# Editing a nanobody against an alanine racemase C-terminal domain-containing protein

The target is an alanine racemase C-terminal domain-containing protein from Actinomycetota.

Target sequence: MSSRANPGKLRRELRFDRTIVNQNLSSLSLEFDTVKPLISAMNEPNGLLDLHGTELLLLEKVLGLRTEKPAVSLVGELVSVKQVPQGTGVSYGYLSRTSNQSNLALVALGFSDGLPRSATNLLRAGIAGQVFGGIGRIAMDQCVFDIGDAKFEVGSEVTLFGAHYSLEALAKDSGFTPLEILGRITARVTRTWVE

Starting nanobody: QVQLVESGGGLVQPGGSLRLSCAASGFTFRDYQLYWVRQAPGKGPEWLSHMLLLFNKIKYTDSVKGRFTISRDNAKNTLYLQMNSLKPDDTAVYYCVARNILDPTIQYWGQGTQVTVSS

Here is the predicted structure of the unmutated complex.
């Protein structure tokens, strides 16, 4: 059952799709065991800092970072939902305001996890097959999404980048490369592998 | 211009040894997966061994494992194949092959060197 958070811990995952990785390796005439040092670097905090030149280019191809089927997603947890009236200020500094009465979803991923602060108001959250826009500044430990009239349970899985909003799109919107964003993801985010 | 030039082939008796060399120019080994391939008369190519320098990975096919050793000298840009306990079945033309890690359709072949194992 891969749908449940670890009890007693907020879900923060950098999730890798082994099937997509293996497909990309096959097209490069490589095997997973052959590139294990590269895979290990992805699993370690700051591990990408030890990679150079061809290693980084190979990683980009293995993860499909420039394709329609990237092998990596960032997953967080919904920790609060609050209904607010039209014109409500959001996050510290109140730089953004709701345009309607809305439910605001608070997600436990912030810039201390590696989200670029330059993506303020640009994030796209995937929740239960729906996509919602970020609102307000990205805080140290959390970010906020305007989910309109939608209702979701606390503990729900929230995808920050993945199939709905690619890492490449987030990188473009925030002024980084996909590898720069991946390299910023901190140790607090667990690296996991799925089939 | 990329070139791979094999040398060290010849006639040897069963049980003997040979060391093949492959001098490379026009590229750096680090960005390539390196192979020794042989082709016996009337048969298709057999990919014997490969070396991926990027991760220090070496593999051999079962037919040569324990008898053949692939190695390199990066200063000389040269790949080697040490062949021990040679058998008549090892008789073939031996090729050095370099395949680009990022695009395997980019590959370079040497001209080959003949190895003949007979009494």
């Amino acid at each position: 059952m891969s749908s449940r958070a670890n009890p007693g811990k907020l879900r923060r995952e950098l999730r890798f799709d082994r099937t997509i990785v293996n497909q990309n390796l096959s097209s490069l005439s490589l095997e997973f065991d052959t590139v294990k040092p590269l895979i290990s670097a992805m699993n370690e905090p700051n591990g990408l800092l030890d990679l150079h030149g061809t290693e980084l280019l190979l990683l980009e191809k293995v993860l499909g970072l420039r394709t329609e089927k990237p092998a990596v997603s960032l997953v967080g947890e919904l920790v609060s939902v609050k209904q607010v009236p039209q014109g409500t200020g959001v996050s510290y500094g109140y730089l953004s305001r709701t345009s309607n009465q809305s439910n605001l979803a608070l997600v436990a991923l912030g810039f201390s996890d590696g989200l670029p602060r330059s993506a303020t108001n640009l994030l796209r959250a995937g929740i239960a097959g729906q996509v919602f826009g970020g609102i307000g500044r990205i805080a140290m430990d959390q970010c906020v999404f305007d989910i309109g009239d939608a209702k979701f349970e606390v503990g729900s899985e929230v995808t920050l980048f993945g199939a709905h909003y690619s890492l490449e799109a987030l990188a473009k919107d925030s002024g980084f490369t996909p590898l720069e964003i991946l390299g910023r993801i901190t140790a607090r985010v667990t690296r996991t592998w799925v089939e | 211009q990329v070139q791979l030039v094999e040398s060290g082939g010849g006639l040897v008796q069963p049980g003997g040894s040979l060391r093949l060399s492959c001098a490379a120019s026009g590229f750096t080994f680090r960005d390539y997966q390196l192979y020794w391939v042989r082709q016996a008369p009337g048969k298709g190519p057999e990919w014997l061994s490969h070396m991926l320098l990027l991760f220090n990975k070496i593999k051999y096919t079962d037919s040569v494992k324990g008898r053949f050793t692939i190695s390199r000298d990066n200063a000389k840009n040269t790949l080697y194949l040490q062949m021990n306990s040679l058998k008549p079945d090892d008789t073939a033309v031996y090729y050095c092959v370099a395949r680009n890690i990022l695009d395997p359709t980019i590959q370079y072949w040497g001209q080959g060197t003949q190895v003949t194992v007979s009494s």

Every structure and every verdict on binding here is a computed prediction, not a measurement.

## Step 1: L54A, F55N, K57M, I101L

Numbering each chain sequentially, binder L54 rests on target E55, K57 on target T34, and I101 on target L58. Binder F55 covers target V35, P37, L38 and L58. With all four replaced, the design is a far poorer predicted binder, and the start remains the reference. No reliable pose emerges. Lost hydrophobic surface in CDR2 is a plausible cause, though no edit is isolated.

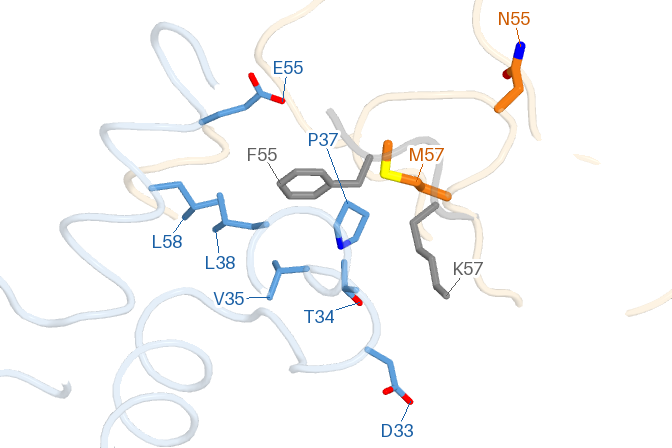
F55N and K57M overlaid on the earlier pose near target T34, V35, P37 and L38, with old side chains gray, new ones orange and target residues blue. Only one of the repeated predictions is pictured each time, with dashes for its possible hydrogen bonds; the text goes by what most predictions agree on, which may be fewer bonds.

## Step 2: R30N

In CDR1, R30 forms a salt bridge with target E55. Asparagine here underperforms badly in silico and is dropped. The nanobody cannot be placed with confidence, perhaps because a short, neutral amide cannot replace the charge pair.

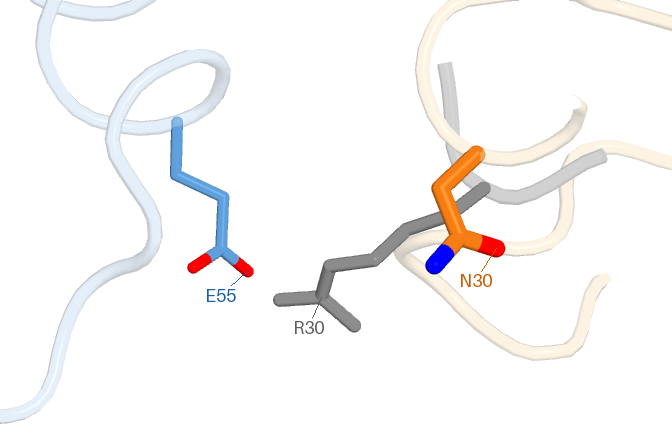
R30N beside target E55.

## Step 3: K57S

K57 of CDR2 lies against target T34. With serine, the modelled interface improves, making this the reference. Serine keeps the same contact, which suggests that lysine's long, flexible, charged chain is an unnecessary cost.

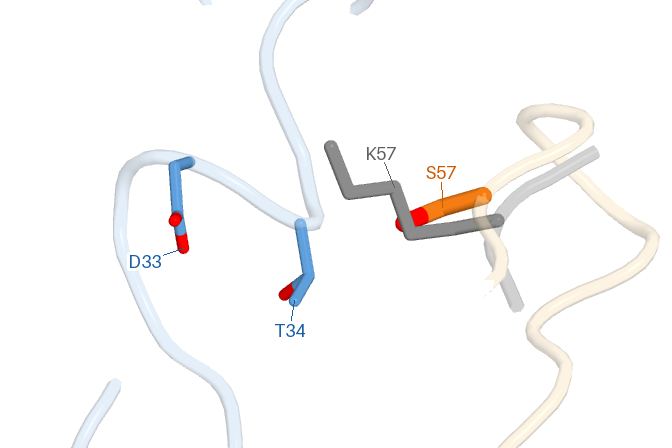
K57S beside target D33 and T34.

## Step 4: R30G, Q33H, F55L, I101L

Binder R30 now only grazes target E55, while Q33 brushes target S29 and L30, and I101 skims target L28, L30 and L58. Binder F55 sits on its hydrophobic patch and target E55. The combination is a much poorer predicted binder and is discarded. It has no settled pose; losing the aromatic ring or loosening CDR1 with glycine could be responsible.

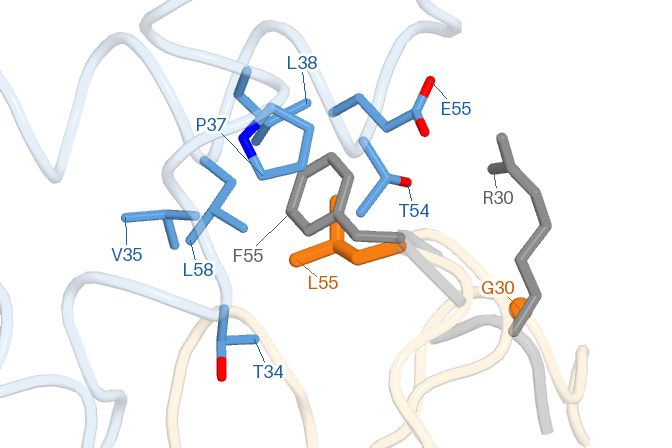
F55L and R30G with target V35, P37, L38, E55 and L58.

## Step 5: L54N

L54 of CDR2 leans on target E55. When it becomes asparagine, the modelled interface deteriorates sharply, so leucine stays. No dependable pose remains. The two side chains are similar in size, so nonpolar character probably matters, perhaps for covering the glutamate's methylene groups.

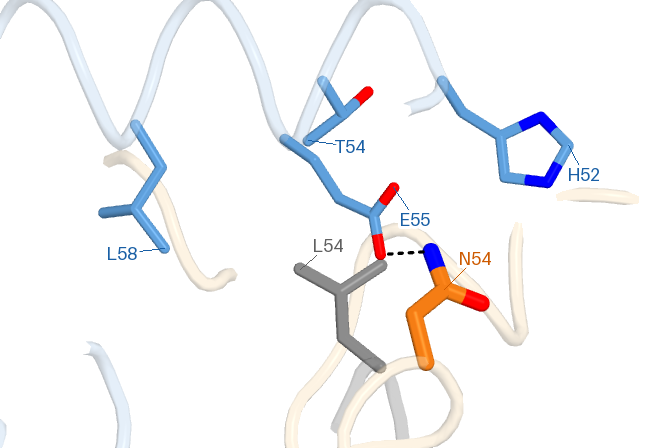
L54N among target H52, T54, E55 and L58.

## Step 6: R30I, Q33T, L54F, F55Y

Binder R30 lightly touches target E55, as Q33 does target S29 and L30. Binder L54 and F55 cover target E55 and the hydrophobic patch. The variant heavily underperforms the reference in silico and is set aside. Two enlarged neighbours may crowd CDR2, but without a credible pose that is a guess.

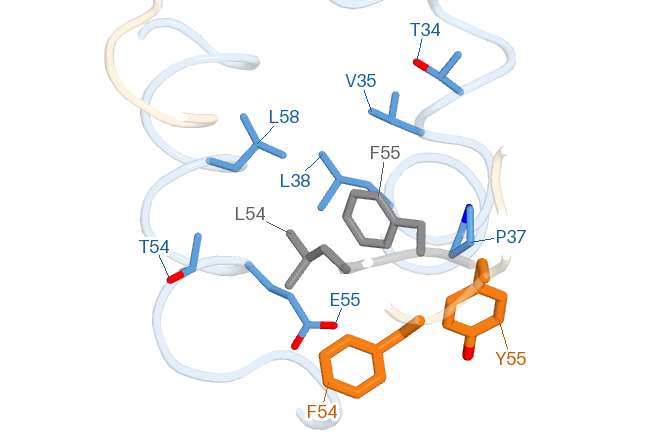
F55Y and L54F overlaid on the earlier pose near target V35, P37, L38 and E55.

## Step 7: R30H, F55I, I101W, P104L

These edits span all three binder loops. R30 grazes target E55, F55 covers the patch, I101 skims target L28, L30 and L58, and P104 rests on target L28. The result is a far poorer predicted binder, and the reference stands. Its placement is uncertain. Ring loss at 55, bulk at 101 and removal of a rigid proline are all suspects.

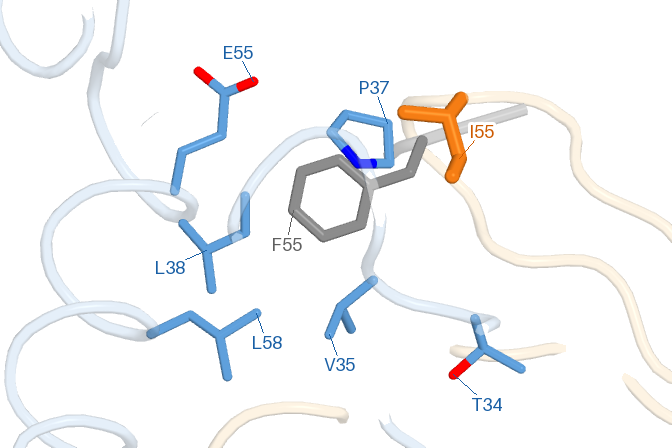
F55I overlaid on the earlier pose near target V35, P37, L38 and L58.

## Step 8: F55W

Binder F55 contacts target V35, P37, L38, E55 and L58. Tryptophan underperforms in silico, so phenylalanine is kept. The indole retains those partners and even adds a hydrogen bond to target E55, so the contacts do not explain the loss. The larger ring may fit less comfortably.

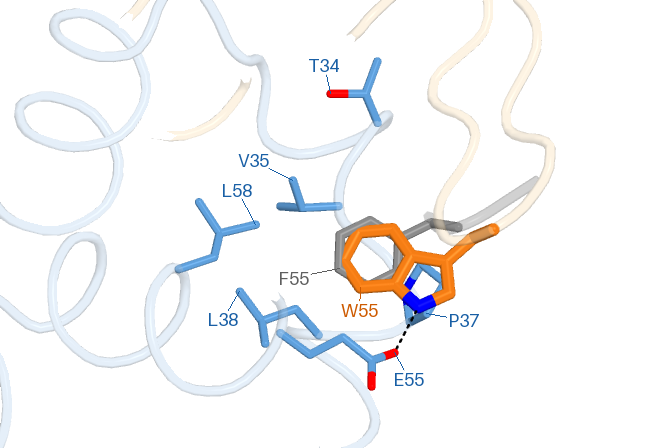
F55W against target V35, P37, L38, E55 and L58.

## Step 9: R99S

R99 in CDR3 lies against target S29. The serine variant is a better predicted binder and becomes the reference. S99 has no lasting target contact, but binder Q33 gains a hydrogen bond to the backbone of target L28, and binder L54 reaches target T54. Removing the bulky arginine probably lets its neighbours settle closer.

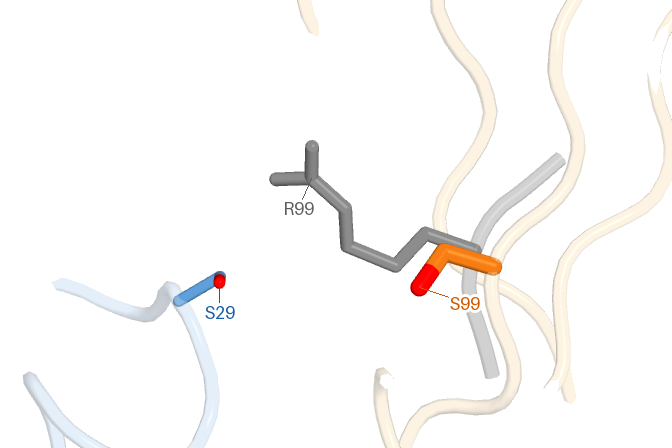
R99S beside target S29.

## Step 10: R30H, F55M, I101V, L102F

In this reference, binder R30 again pairs with target E55, F55 covers the patch, and I101 meets target L58. Binder L102 nestles among target T54, L57, L58 and K61. The modelled interface deteriorates severely, and none of the edits is retained. No trustworthy pose appears, possibly because the salt bridge and both hydrophobic anchors are disturbed at once.

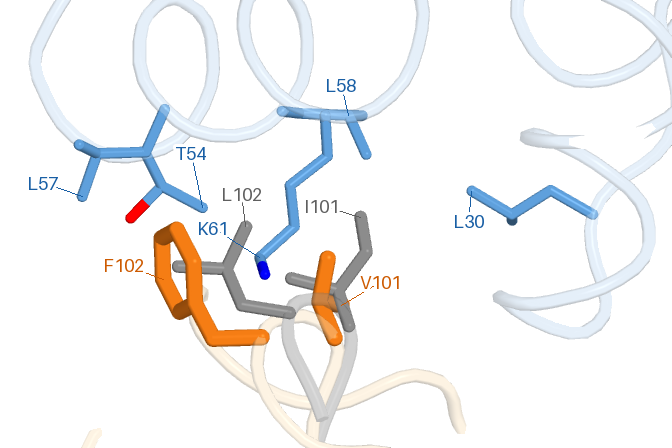
L102F and I101V overlaid on the earlier pose near target T54, L57, L58 and K61.

## Step 11: Q33H

Q33 of CDR1 hydrogen-bonds to the backbone of target L28 and touches target L30. Histidine outperforms it in silico and is carried forward. It preserves both contacts and adds target S29, suggesting that a flat polar ring suits this stretch. Binder F55 and K59 gain contacts with target T34, while binder S57 loses a hydrogen bond to that residue's backbone. Binder L54 lets go of target T54, and F55 of target E55.

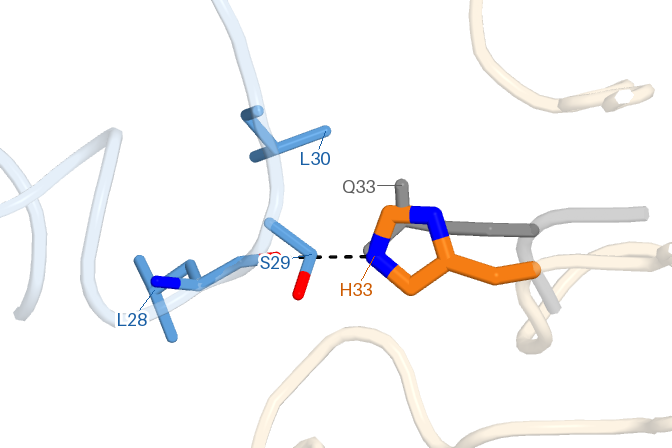
Q33H alongside target L28, S29 and L30.

## Step 12: L52I, S57H, N100P, I101L

In CDR2, L52 brushes target L30 and T34, and S57 just reaches target T34. In CDR3, N100 has no steady partner and I101 touches target L58. Together the edits give a better predicted binder, the new reference.

H57 sits more firmly on target T34, while the other three behave much like their predecessors. Binder P104 gains target S29, although binder K59 loses its bonds to target E31 and T34. Better packing or a proline-stiffened CDR3 could explain the gain, but the credit cannot be divided.

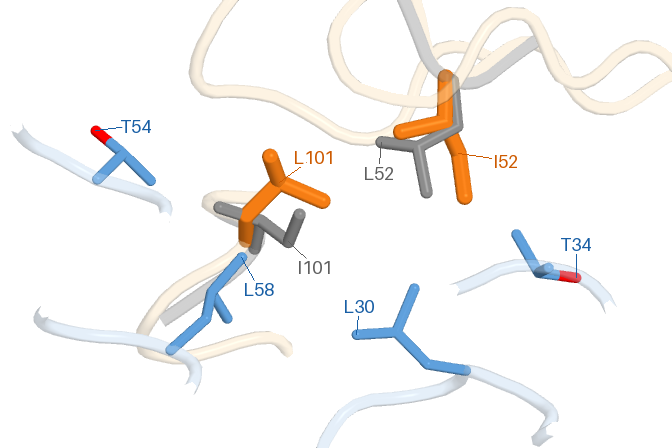
I101L and L52I with target L30, T34, T54 and L58.

## Step 13: Y35D, I52D, L54M, L102Q

Binder Y35 skims target S29, and I52 skims target L30 and T34. Binder L54 rests on target E55, and L102 on target T54, L57, L58 and K61. This set underperforms by a wide margin in silico and is rejected. No convincing pose is found. Burying two carboxylates and an amide where greasier residues sat is probably costly.

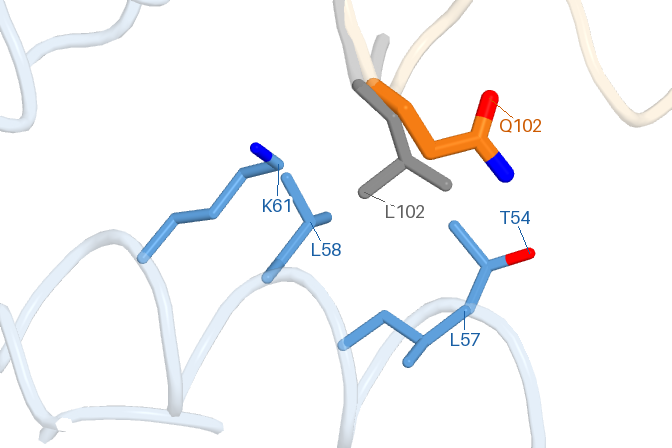
L102Q overlaid on the earlier pose near target T54, L57, L58 and K61.

## Step 14: L101A

L101 in CDR3 presses on target L58. Trimming it to alanine gives a poorer predicted binder, so leucine remains. The methyl group hardly reaches target L28 and L58. Binder R30 regains its salt bridge with target E55, but that apparently does not repay the lost packing.

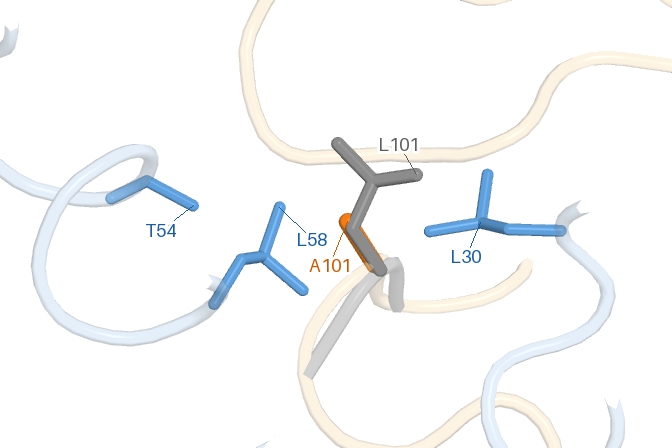
L101A near target L30, T54 and L58.

## Step 15: D31E

D31 of CDR1 hydrogen-bonds to target T54. With glutamate, the modelled interface is essentially unchanged, and the reference keeps aspartate. The hydrogen bond persists, so either carboxylate seems able to reach.

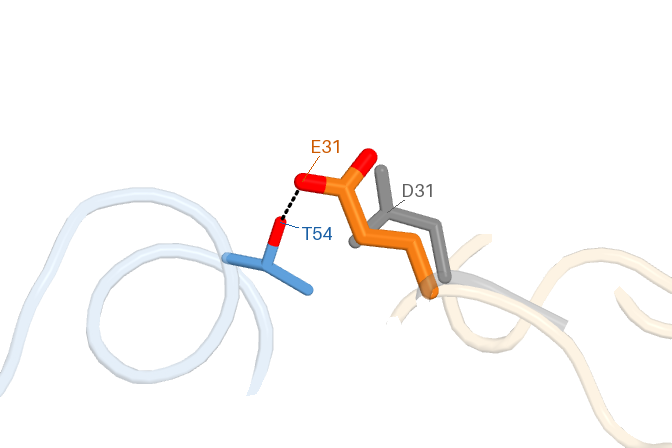
D31E beside target T54.

## Step 16: L54G, F55Y, L101F, L102Y

Binder L54 touches target E55, and F55 now spans target L30, T34, V35, P37, L38 and L58. Binder L101 and L102 lie on the target helix around L58. Replacing them yields a much poorer predicted binder, which is not kept. The pose is unresolved; glycine may leave a gap while the three larger side chains crowd the surface.

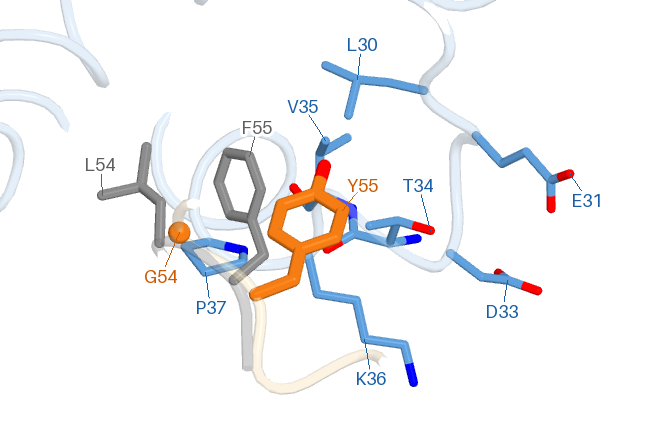
F55Y and L54G overlaid on the earlier pose near target L30, T34, V35 and P37.

## Step 17: F55T

Binder F55 bridges target L30, the helix around target V35, and target L58. On changing it to threonine, the modelled interface deteriorates greatly, and the reference holds. T55 reaches only target T34. Binder L101 also loses target L58 and P104 loses target S29, although binder K59 recovers its salt bridge with target E31. The ring seems to help seat CDR3 as well as its own loop.

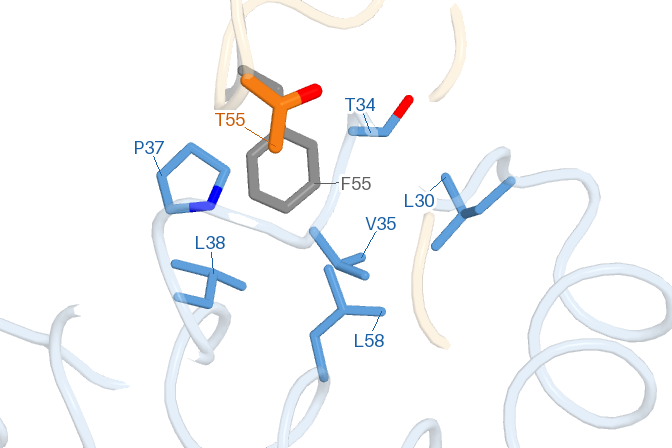
F55T with target L30, T34, V35, P37, L38 and L58.

## Step 18: L101F

Binder L101, lying against target L58, becomes an aromatic residue. The variant underperforms in silico and is not adopted. Phenylalanine still meets target L58, but binder L102 loses target T54, so the ring may nudge its neighbour out of place.

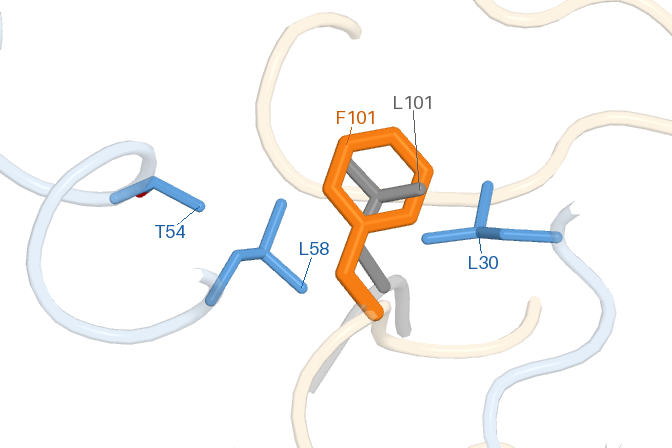
L101F near target L30, T54 and L58.

## The final design and what the target wants

The best design is that of step 12, a far better predicted binder than the start. It carries Q33H, L52I, K57H (by way of serine), R99S, N100P and I101L.

Final nanobody: QVQLVESGGGLVQPGGSLRLSCAASGFTFRDYHLYWVRQAPGKGPEWLSHMILLFNHIKYTDSVKGRFTISRDNAKNTLYLQMNSLKPDDTAVYYCVASPLLDPTIQYWGQGTQVTVSS

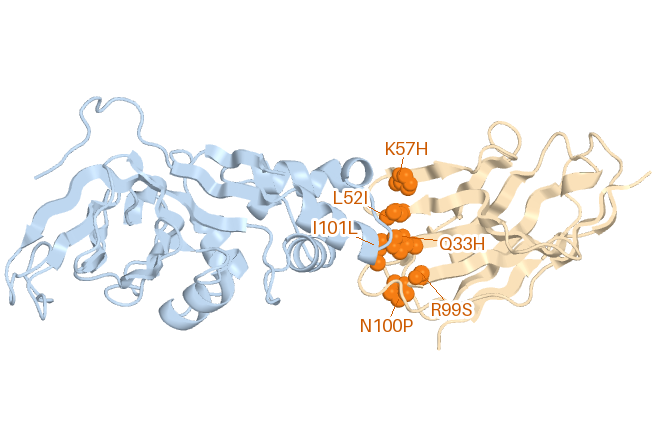
The final complex, with the target pale blue, the binder pale orange and side chains that differ from the start as orange spheres.

The predictions favor a closely fitted hydrophobic core around target L58. Binder position 55 does best with phenylalanine, which spans target L30, T34, V35, P37, L38 and L58; tryptophan is poorer and threonine far poorer. Position 101 prefers a medium aliphatic side chain to alanine or phenylalanine, and position 54 prefers leucine to asparagine against target E55. Binder L102 covers target T54, L57, L58 and K61, and P104 covers target L28 and S29, though neither is edited alone.

Around that core, the models favor histidine at binder position 33, bonded to the backbone of target L28, and serine over arginine at 99. Serine or histidine at binder 57 suits target T34, and either acid at binder 31 reaches target T54. Binder R30 is worth keeping: its salt bridge comes and goes, but every variant replacing it fares badly in silico.

The predictions argue against shrinking, enlarging or adding polarity to the core side chains, even when a hydrogen bond or salt bridge appears in exchange.